How does an antibody grip a surface that mixes greasy side chains, charged groups and exposed backbone? Nonpolar patches favor close packing, while polar groups need partners to replace the water they lose. The site here, on Streptococcus 30S ribosomal protein S16 (possibly just one domain of it), poses both demands across a loop and neighboring helices.

Target sequence: MIKLKYLDSYKIERSLAFDNFDEFLLALSGCLTIPDNLKVVSLTYNGKEIPYDGVIGDLYRGMSGLDLAPYQD

Starting antibody Fv: VH: EVQLVESGGGLVQPGGSLRLSCATSGYDDYILNIHWVRQAPGKGLEWVASIIVLVGKTNYNQRFKGRFTISLDKSKRTAYLQMNSLRAEDTAVYYCASKRWSVLKYWGQGTLVTVSS VL: DIQMTQSPSSLSASVGDRVTITCRASQSIIENGYDVLHWYQQKPGKAPKVLISYASILESGVPSRFSGSGSGTDFTLTISSLQPEDFATYYCQHGYSFRTTFGQGTKVEIK

The predicted pose of the binder on its target:
Amino acid sequence: MIKLKYLDSYKIERSLAFDNFDEFLLALSGCLTIPDNLKVVSLTYNGKEIPYDGVIGDLYRGMSGLDLAPYQD
Amino acid sequence: EVQLVESGGGLVQPGGSLRLSCATSGYDDYILNIHWVRQAPGKGLEWVASIIVLVGKTNYNQRFKGRFTISLDKSKRTAYLQMNSLRAEDTAVYYCASKRWSVLKYWGQGTLVTVSS
Amino acid sequence: DIQMTQSPSSLSASVGDRVTITCRASQSIIENGYDVLHWYQQKPGKAPKVLISYASILESGVPSRFSGSGSGTDFTLTISSLQPEDFATYYCQHGYSFRTTFGQGTKVEIK
């Protein structure tokens, strides 16, 4: 379970969930329909926080080489 | 810098075939999908097909499915549009473009395909 | 698929005029709280360039005389004071996922 929290254009926290990391990467390849400049608040994989400081639009770059071993139990 | 460059356009007779190329350069992590969009002379923009770089999944405008095929060579960072059974009404400038999420942000300059006898 | 209908198909205007262009989607295009509707400008011989994203967000480097409004199915692009460089063709586009649909375009010409 990937949970992505972000601030929308009105600075309200919103979240999206993905069943697994492959679905998350697929969504980041052009499936998401939110602006790419929104600030990421948090990103968790199976309840464990993945460190990320940036906007939605840069997520793929930050995630594509991520070592998943610490997050898979 | 992100760049998309189309090539392979030209003159072809009705019923013929042509393969267009879309070479991409710059940051690989900025180009995650490739779209083909065409524009007949004096007409509007028409979306043709797309491919997701990561998994190679394709999507087609139904009116071109069966005649046009999009493909990708990741090692060359190049997408292709194979066009078969060409007709005069397929005469257009063909653009390749890439979405930054839902927005077609990056565009090539286009390649002209002319179908005439 | 969602149909995008623009009006008018062309218009003639003078420098300094206020111009409005409308776009109607055949069904609501709100996803994740955003209208997935984008406006593009295309000059002759050039590729399109995005002006307005998500109905109302002005893209970087686009002059403030451009604005977008509307929600759901009905959207408007406004140029508050037309400039010589604004004579072009304008397209709306629904940008859902890996598919997309353009409106037929609106050509803005010098009167």
């Amino acid at each position: 379970m990937i949970k992505l929290k972000y601030l929308d254009s009105y600075k309200i926290e919103r979240s999206l969930a993905f069943d697994n990391f492959d679905e998350f990467l697929l969504a980041l390849s052009g499936c998401l329909t939110i602006p790419d400049n929104l600030k990421v608040v948090s990103l968790t994989y199976n309840g464990k926080e993945i460190p990320y400081d940036g906007v939605i639009g840069d997520l793929y770059r930050g995630m594509s080489g991520l070592d998943l071993a610490p997050y898979q139990d | 810098e992100v760049q998309l460059v189309e090539s392979g356009g030209g003159l072809v007779q009705p019923g013929g075939s042509l393969r267009l190329s879309c070479a991409t350069s710059g940051y690989d992590d900025y180009i995650l999908n490739i779209h083909w969009v065409r524009q007949a002379p004096g007409k509007g923009l028409e979306w043709v097909a797309s491919i997701i770089v990561l998994v190679g999944k394709t999507n087609y405008n139904q009116r071109f499915k069966g005649r046009f095929t999009i493909s990708l060579d990741k090692s060359k960072r190049t997408a292709y549009l194979q066009m078969n059974s060409l007709r005069a009404e397929d005469t257009a400038v063909y653009y390749c473009a890439s979405k930054r999420w839902s927005v077609l942000k990056y565009w090539g300059q286009g390649t002209l395909v002319t179908v005439s006898s | 698929d969602i149909q995008m209908t623009q009006s008018p198909s062309s218009l003639s205007a003078s420098v300094g005029d206020r111009v409005t262009i409308t776009c109607r989607a055949s069904q609501s295009i709100i996803e994740n709280g955003y209208d997935v509707l984008h406006w593009y400008q295309q000059k002759p011989g050039k590729a399109p360039k995005v002006l307005i994203s998500y109905a109302s967000i002005l893209e970087s480097g686009v002059p403030s005389r451009f604005s977008g409004s509307g929600s759901g199915t009905d959207f408007t692009l406004t140029i508050s004071s037309l400039q010589p460089e604004d004579f072009a063709t304008y397209y709306c586009q629904h940008g859902y996922s890996f598919r997309t649909t353009f409106g037929q375009g609106t050509k803005v010409e010098i009167k």

Every structure and binding effect described here is computed, not measured. H: and L: mark the antibody's heavy and light chains, and unprefixed residues belong to the target. Numbering runs sequentially along each chain. The starting antibody serves as the best design so far until a variant beats it.

## Variant 1: CDR-L3

Problem: Which better describes the L:F98P variant: a stronger predicted binder than the best design so far, or a weaker one?

Solution: A weaker one, by prediction. L:F98 lies against S29, G30 and C31, whereas the proline variant cannot be placed reliably. Proline probably covers less of this stretch than an aromatic ring, and it also constrains the backbone.

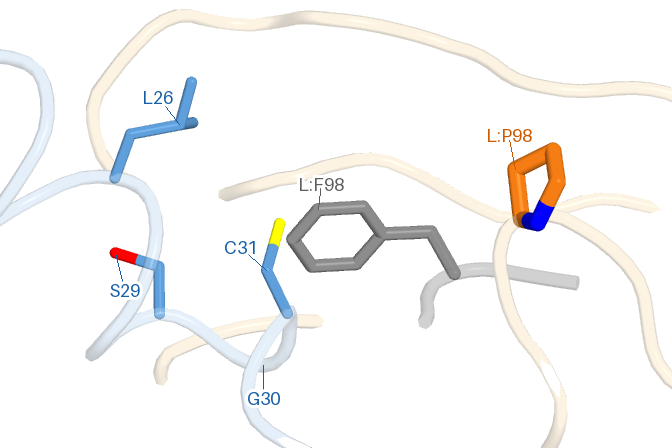
L:F98P beside L26, S29, G30 and C31, with the old side chain gray, the new one orange and target residues blue. In every panel, a dashed line is a polar contact in that particular model; the text counts only contacts that most of the models share.

## Variant 2: CDR-H1 and CDR-H2

Problem: True or false: H:D29Y with H:L54V would boost predicted affinity.

Solution: False; predicted affinity goes down. H:D29 rests against R61 and H:L54 against the helical L25, but the variant's pose is uncertain. The shorter valine may fail to reach L25, though either substitution could be responsible.

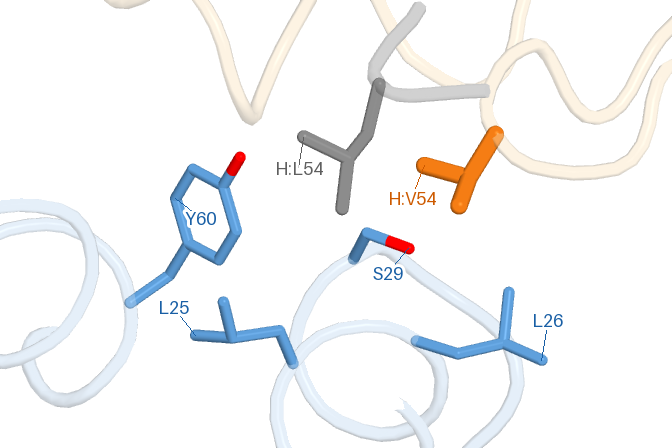
H:L54V near L25, L26, S29 and Y60.

## Variant 3: CDR-H1 and CDR-L3

Problem: Would H:D29W with L:Y96S be a step backward?

Solution: No, the prediction is more like standing still. Tryptophan gives up the R61 contact, while serine grazes T33 where tyrosine had no steady partner. H:L32 and H:N33 lose their hold, but H:I31, H:L54 and H:V55 gain packing on Y60, S29 and L26, respectively. These shifts may cancel, and the starting design stays.

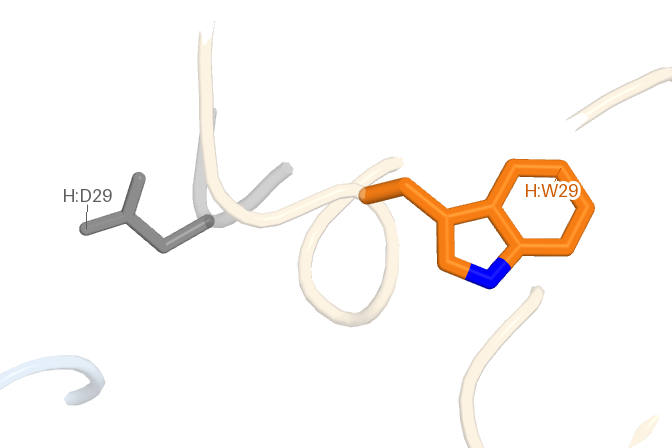
H:D29W, with no target residue close enough to draw.

## Variant 4: CDR-H3

Problem: Should H:R100K with H:S102L be considered a downgrade?

Solution: Yes, a predicted downgrade, with no dependable pose. H:R100 forms salt bridges with D36 and D58 and hydrogen-bonds to the G57 backbone. Lysine keeps the charge but may not span these partners as arginine's broad tip does. Leucine also adds bulk where H:S102 only brushes L32, so the cause is unresolved.

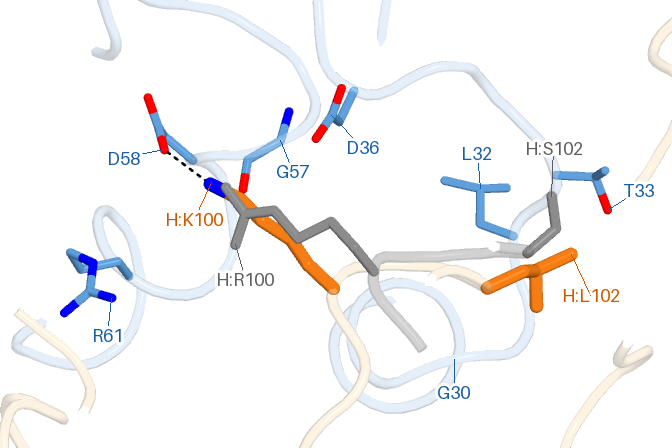
H:R100K and H:S102L near L32, D36, G57 and D58.

## Variant 5: CDR-H1, CDR-L2 and CDR-L3

Problem: Assess whether combining H:L32N, L:Y54A and L:S97T is likely to gain or lose affinity.

Solution: Likely to lose a great deal, the prediction says. H:L32 nestles against S29 and Y60, while L:Y54 covers T33, I34 and P35 and hydrogen-bonds to the I34 backbone. L:S97 only skims G30 and C31. No clear pose emerges; removing the tyrosine ring is a plausible but unisolated cause.

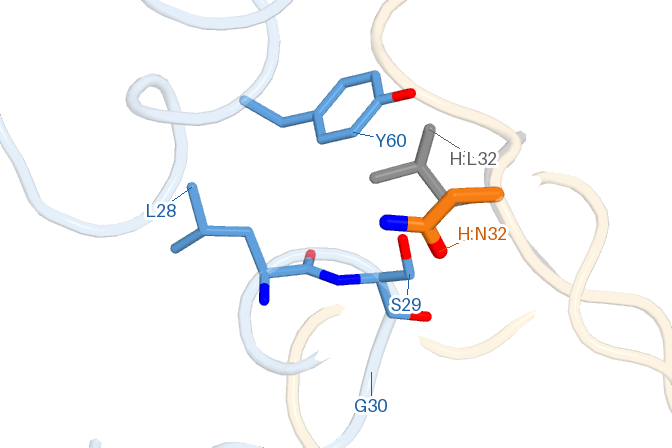
H:L32N near L28, S29, G30 and Y60.

## Variant 6: CDR-H1

Problem: Is the H:D29L variant a stronger predicted binder than the best design so far, or a weaker one?

Solution: A weaker one, as modelled. Leucine removes a negative charge beside R61, and the pose becomes uncertain. Yet variant 3 gives up that contact at no net cost, so the contacts do not fully explain this result.

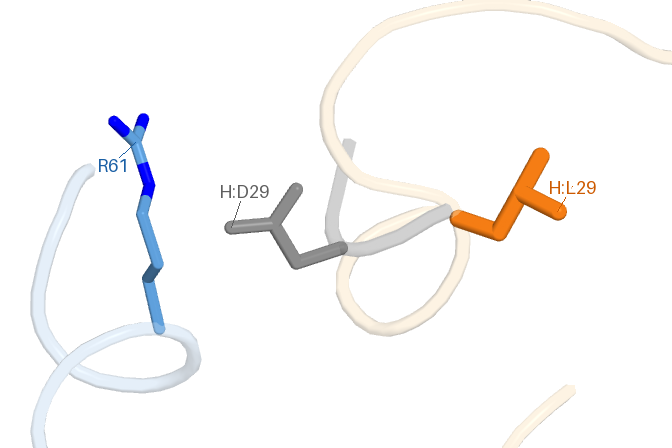
H:D29L beside R61.

## Variant 7: CDR-H2, CDR-H3 and CDR-L3

Problem: True or false: H:L54W, H:R100K and L:Y96V together would raise predicted affinity.

Solution: False; computed affinity falls, and the placement is unclear. Tryptophan may be too bulky where leucine meets L25, and lysine again risks the network around D36 and D58. L:Y96 has no steady contact to lose. The individual effects cannot be separated.

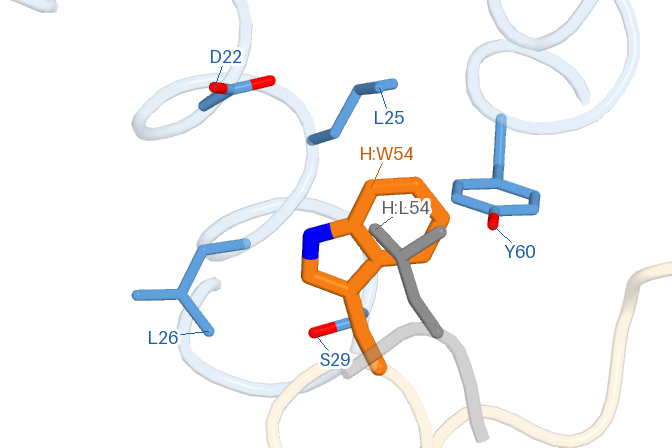
H:L54W near D22, L25, L26, S29 and Y60.

## Variant 8: CDR-H1 and CDR-L3

Problem: Would H:L32P with L:S97N set this binder back?

Solution: Yes, predicted binding worsens, and the pose is unsettled. Proline could distort the loop that presents H:L32 to S29 and Y60. Alternatively, asparagine may fit poorly where serine skirts G30 and C31.

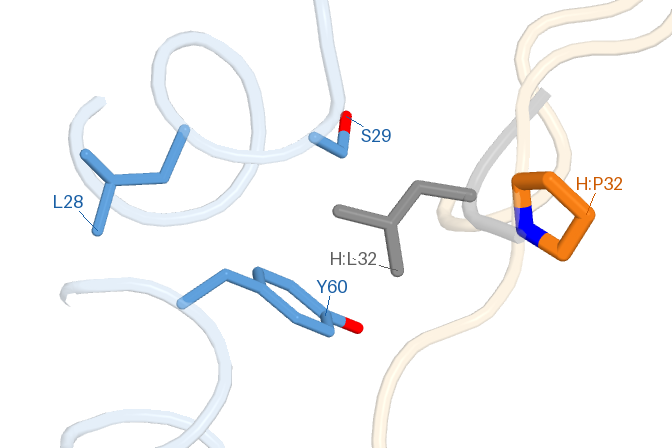
H:L32P near L28, S29 and Y60.

## Variant 9: CDR-H1 and CDR-L2

Problem: We would like to know whether H:L32M with L:Y54V counts as a downgrade.

Solution: Yes, a large predicted downgrade, without a trustworthy pose. Methionine is a fairly conservative replacement beside S29 and Y60. Valine offers neither tyrosine's flat face for T33 through P35 nor its hydroxyl, making it the likelier suspect, though this pairing cannot prove that.

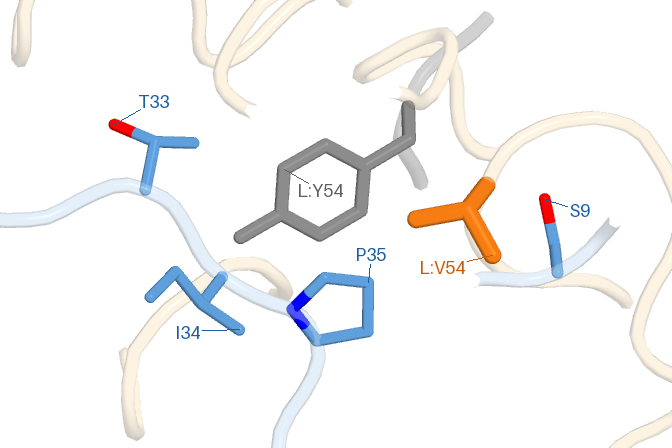
L:Y54V near S9, T33, I34 and P35.

## Variant 10: CDR-H3

Problem: Assess whether H:L104F is likely to gain or lose affinity.

Solution: Likely neither; predicted affinity holds. Neither side chain steadily touches the target, so the added ring apparently has nothing to grip. H:R100 loses its packing on D36 and G57 without evident cost. The starting design remains the reference.

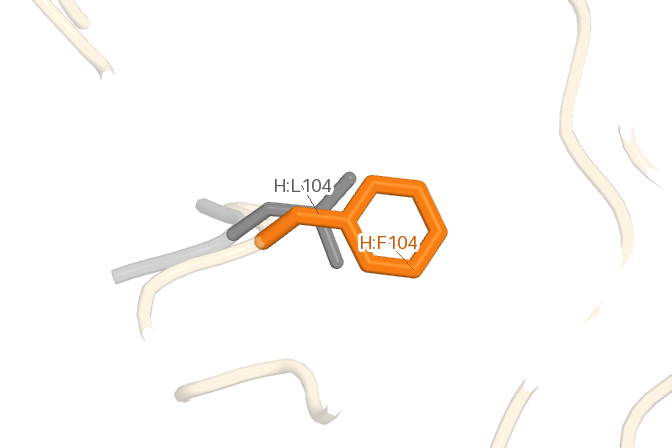
H:L104F, with no target residue near enough to show.

## Variant 11: CDR-H1, CDR-L1 and CDR-L2

Problem: Do H:L32F, L:Y34L and L:Y54F together make a stronger predicted binder or a weaker one?

Solution: A far weaker one, in the model, with no reliable placement. L:Y34 hydrogen-bonds to S9 and leans on I34, P35 and L38. Both tyrosine replacements remove hydroxyls, plausibly costing the bonds to S9 and the I34 backbone. Phenylalanine at H:32 might also crowd S29 and Y60.

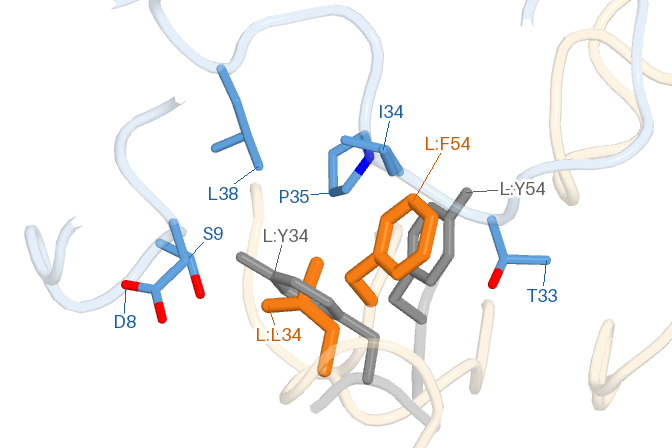
L:Y34L and L:Y54F near S9, T33, I34, P35 and L38.

## Variant 12: CDR-H1, CDR-H3 and CDR-L1

Problem: True or false: H:D29L, H:W101T and L:E31A together would boost predicted affinity.

Solution: True, predicted affinity goes up, and all three substitutions carry forward. H:W101 touches L28, L32, D36, I56 and G57, whereas threonine retains only D36. Alanine keeps the packing on T33 without glutamate's hydrogen bond, and leucine leaves R61. These losses do not explain the gain, although a smaller residue might let CDR-H3 settle more comfortably. Since H:D29L alone is unfavorable, the benefit probably involves one or both of its companions.

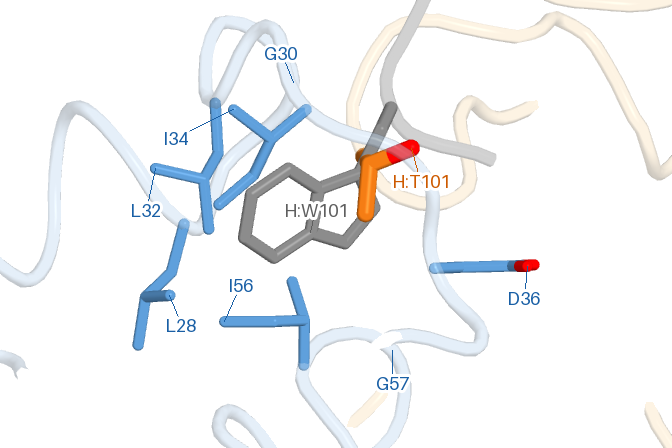
H:W101T near L28, L32, D36, I56 and G57.

## Variant 13: CDR-L2 and CDR-L3

Problem: Would L:Y54K with L:Y96R be a step backward?

Solution: Yes, predicted binding worsens sharply, leaving the pose in doubt. L:Y54 still covers T33 through P35 in the best design so far, while L:Y96 just grazes T33. Positive charges may suit this uncharged stretch poorly, but the two effects are entangled.

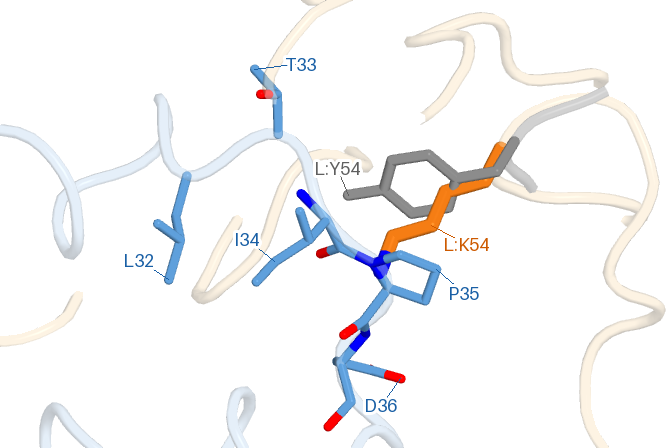
L:Y54K near T33, I34, P35 and D36.

## Variant 14: CDR-L2

Problem: Should L:Y54R be considered a downgrade from the best design so far?

Solution: Yes, a large predicted downgrade, again with no convincing pose. This substitution isolates the position. Arginine can donate hydrogen bonds, but apparently cannot replace a rigid ring that covers T33 through P35 while bonding to the I34 backbone. That reading fits the steep decline in every variant that replaces this tyrosine.

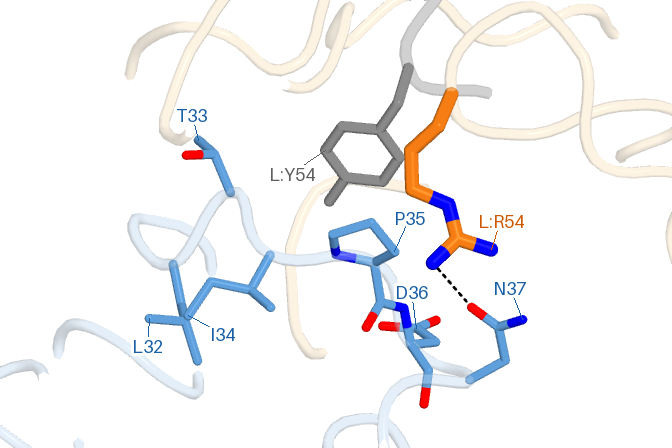
L:Y54R near T33, I34, P35, D36 and N37.

## Variant 15: CDR-H1

Problem: Assess whether H:L32R is likely to gain or lose affinity.

Solution: Likely to gain, by prediction, and this becomes the best design so far. Arginine preserves leucine's packing on S29 and Y60 and adds a hydrogen bond to the G57 backbone. Elsewhere, H:T101 gains backbone hydrogen bonds with C31 and L32, while H:Y30 leaves Y60. A long stem ending in a hydrogen-bond donor seems to suit this spot, a combination that asparagine, proline, methionine and phenylalanine all lack.

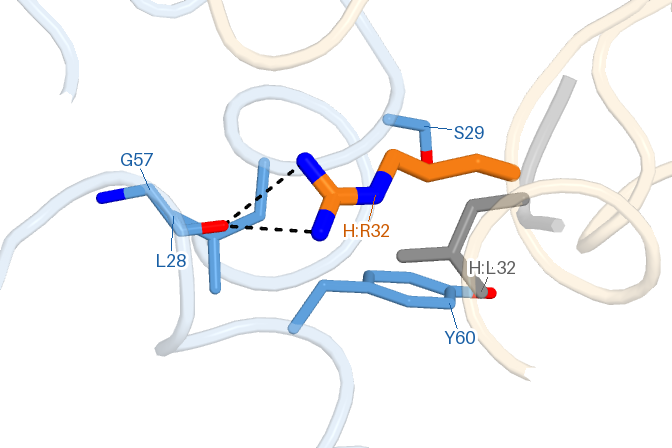
H:L32R near L28, S29, G57 and Y60.

## Variant 16: CDR-H1 and CDR-H2

Problem: Which better describes H:Y30D with H:V55N: a stronger predicted binder or a weaker one?

Solution: A stronger one, as computed, and both substitutions are kept. H:Y30 has no steady partner by now, while aspartate lightly touches the oppositely charged R61. Asparagine, like valine, only brushes L26. H:L54 gains packing on L26, and H:K99 and H:R100 gain hydrogen bonds to the G30 backbone. Meanwhile, H:T101 loses its C31 bond and D36 packing, and L:A31 leaves T33. The benefit may be indirect, and neither substitution can claim it alone.

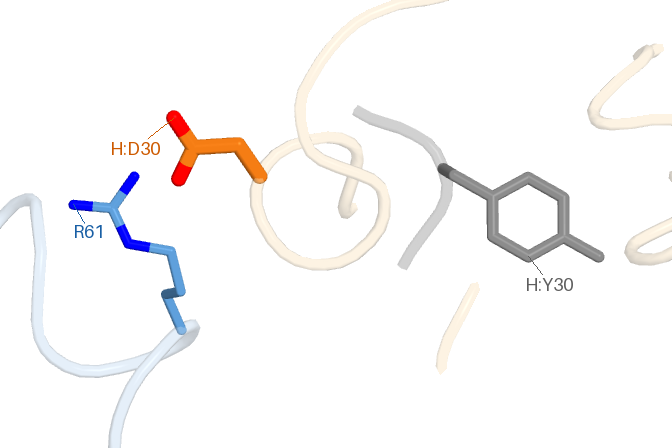
H:Y30D beside R61.

## What the target favors

Variant 16 is the best overall, carrying H:D29L, H:Y30D, H:L32R, H:V55N, H:W101T and L:E31A. It is predicted to bind far better than the start, with moderate confidence in the interface.

Final sequence: VH: EVQLVESGGGLVQPGGSLRLSCATSGYDLDIRNIHWVRQAPGKGLEWVASIIVLNGKTNYNQRFKGRFTISLDKSKRTAYLQMNSLRAEDTAVYYCASKRTSVLKYWGQGTLVTVSS VL: DIQMTQSPSSLSASVGDRVTITCRASQSIIANGYDVLHWYQQKPGKAPKVLISYASILESGVPSRFSGSGSGTDFTLTISSLQPEDFATYYCQHGYSFRTTFGQGTKVEIK

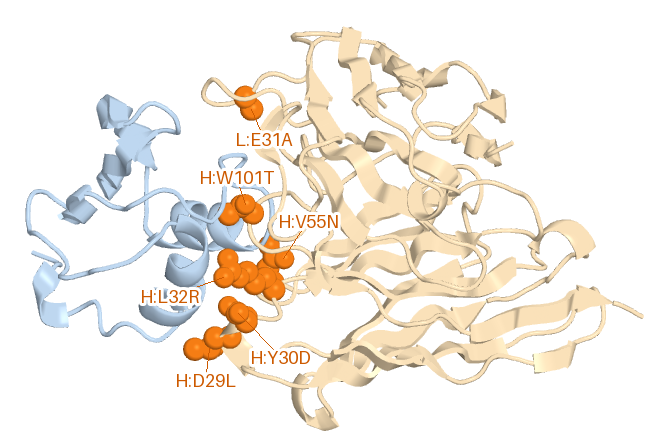
The whole final complex, with the target pale blue, the binder pale orange and side chains that differ from the start as orange spheres.

The predictions favor aromatic cover for the target's loop: tyrosine at L:54 over T33 through P35, and phenylalanine at L:98 against S29 through C31. Tyrosine at L:34 bridges S9 and the I34 region, though its contribution is not isolated.

They also favor hydrogen bonds to exposed backbone. Arginine at H:32 reaches L28 and G57 while packing on S29 and Y60. Less directly tested are arginine at H:100, pairing with D58, and the small, polar H:T101, bonding to L32, I34 and D36. Nonpolar H:I52 and H:L54 cover the helical patch at L25 and L26.

The predictions chiefly discourage replacing L:Y54 or putting proline at L:98. More tentatively, they argue against lysine at H:100 and resizing H:L54, and they show no reward for extra bulk at H:104, away from the target.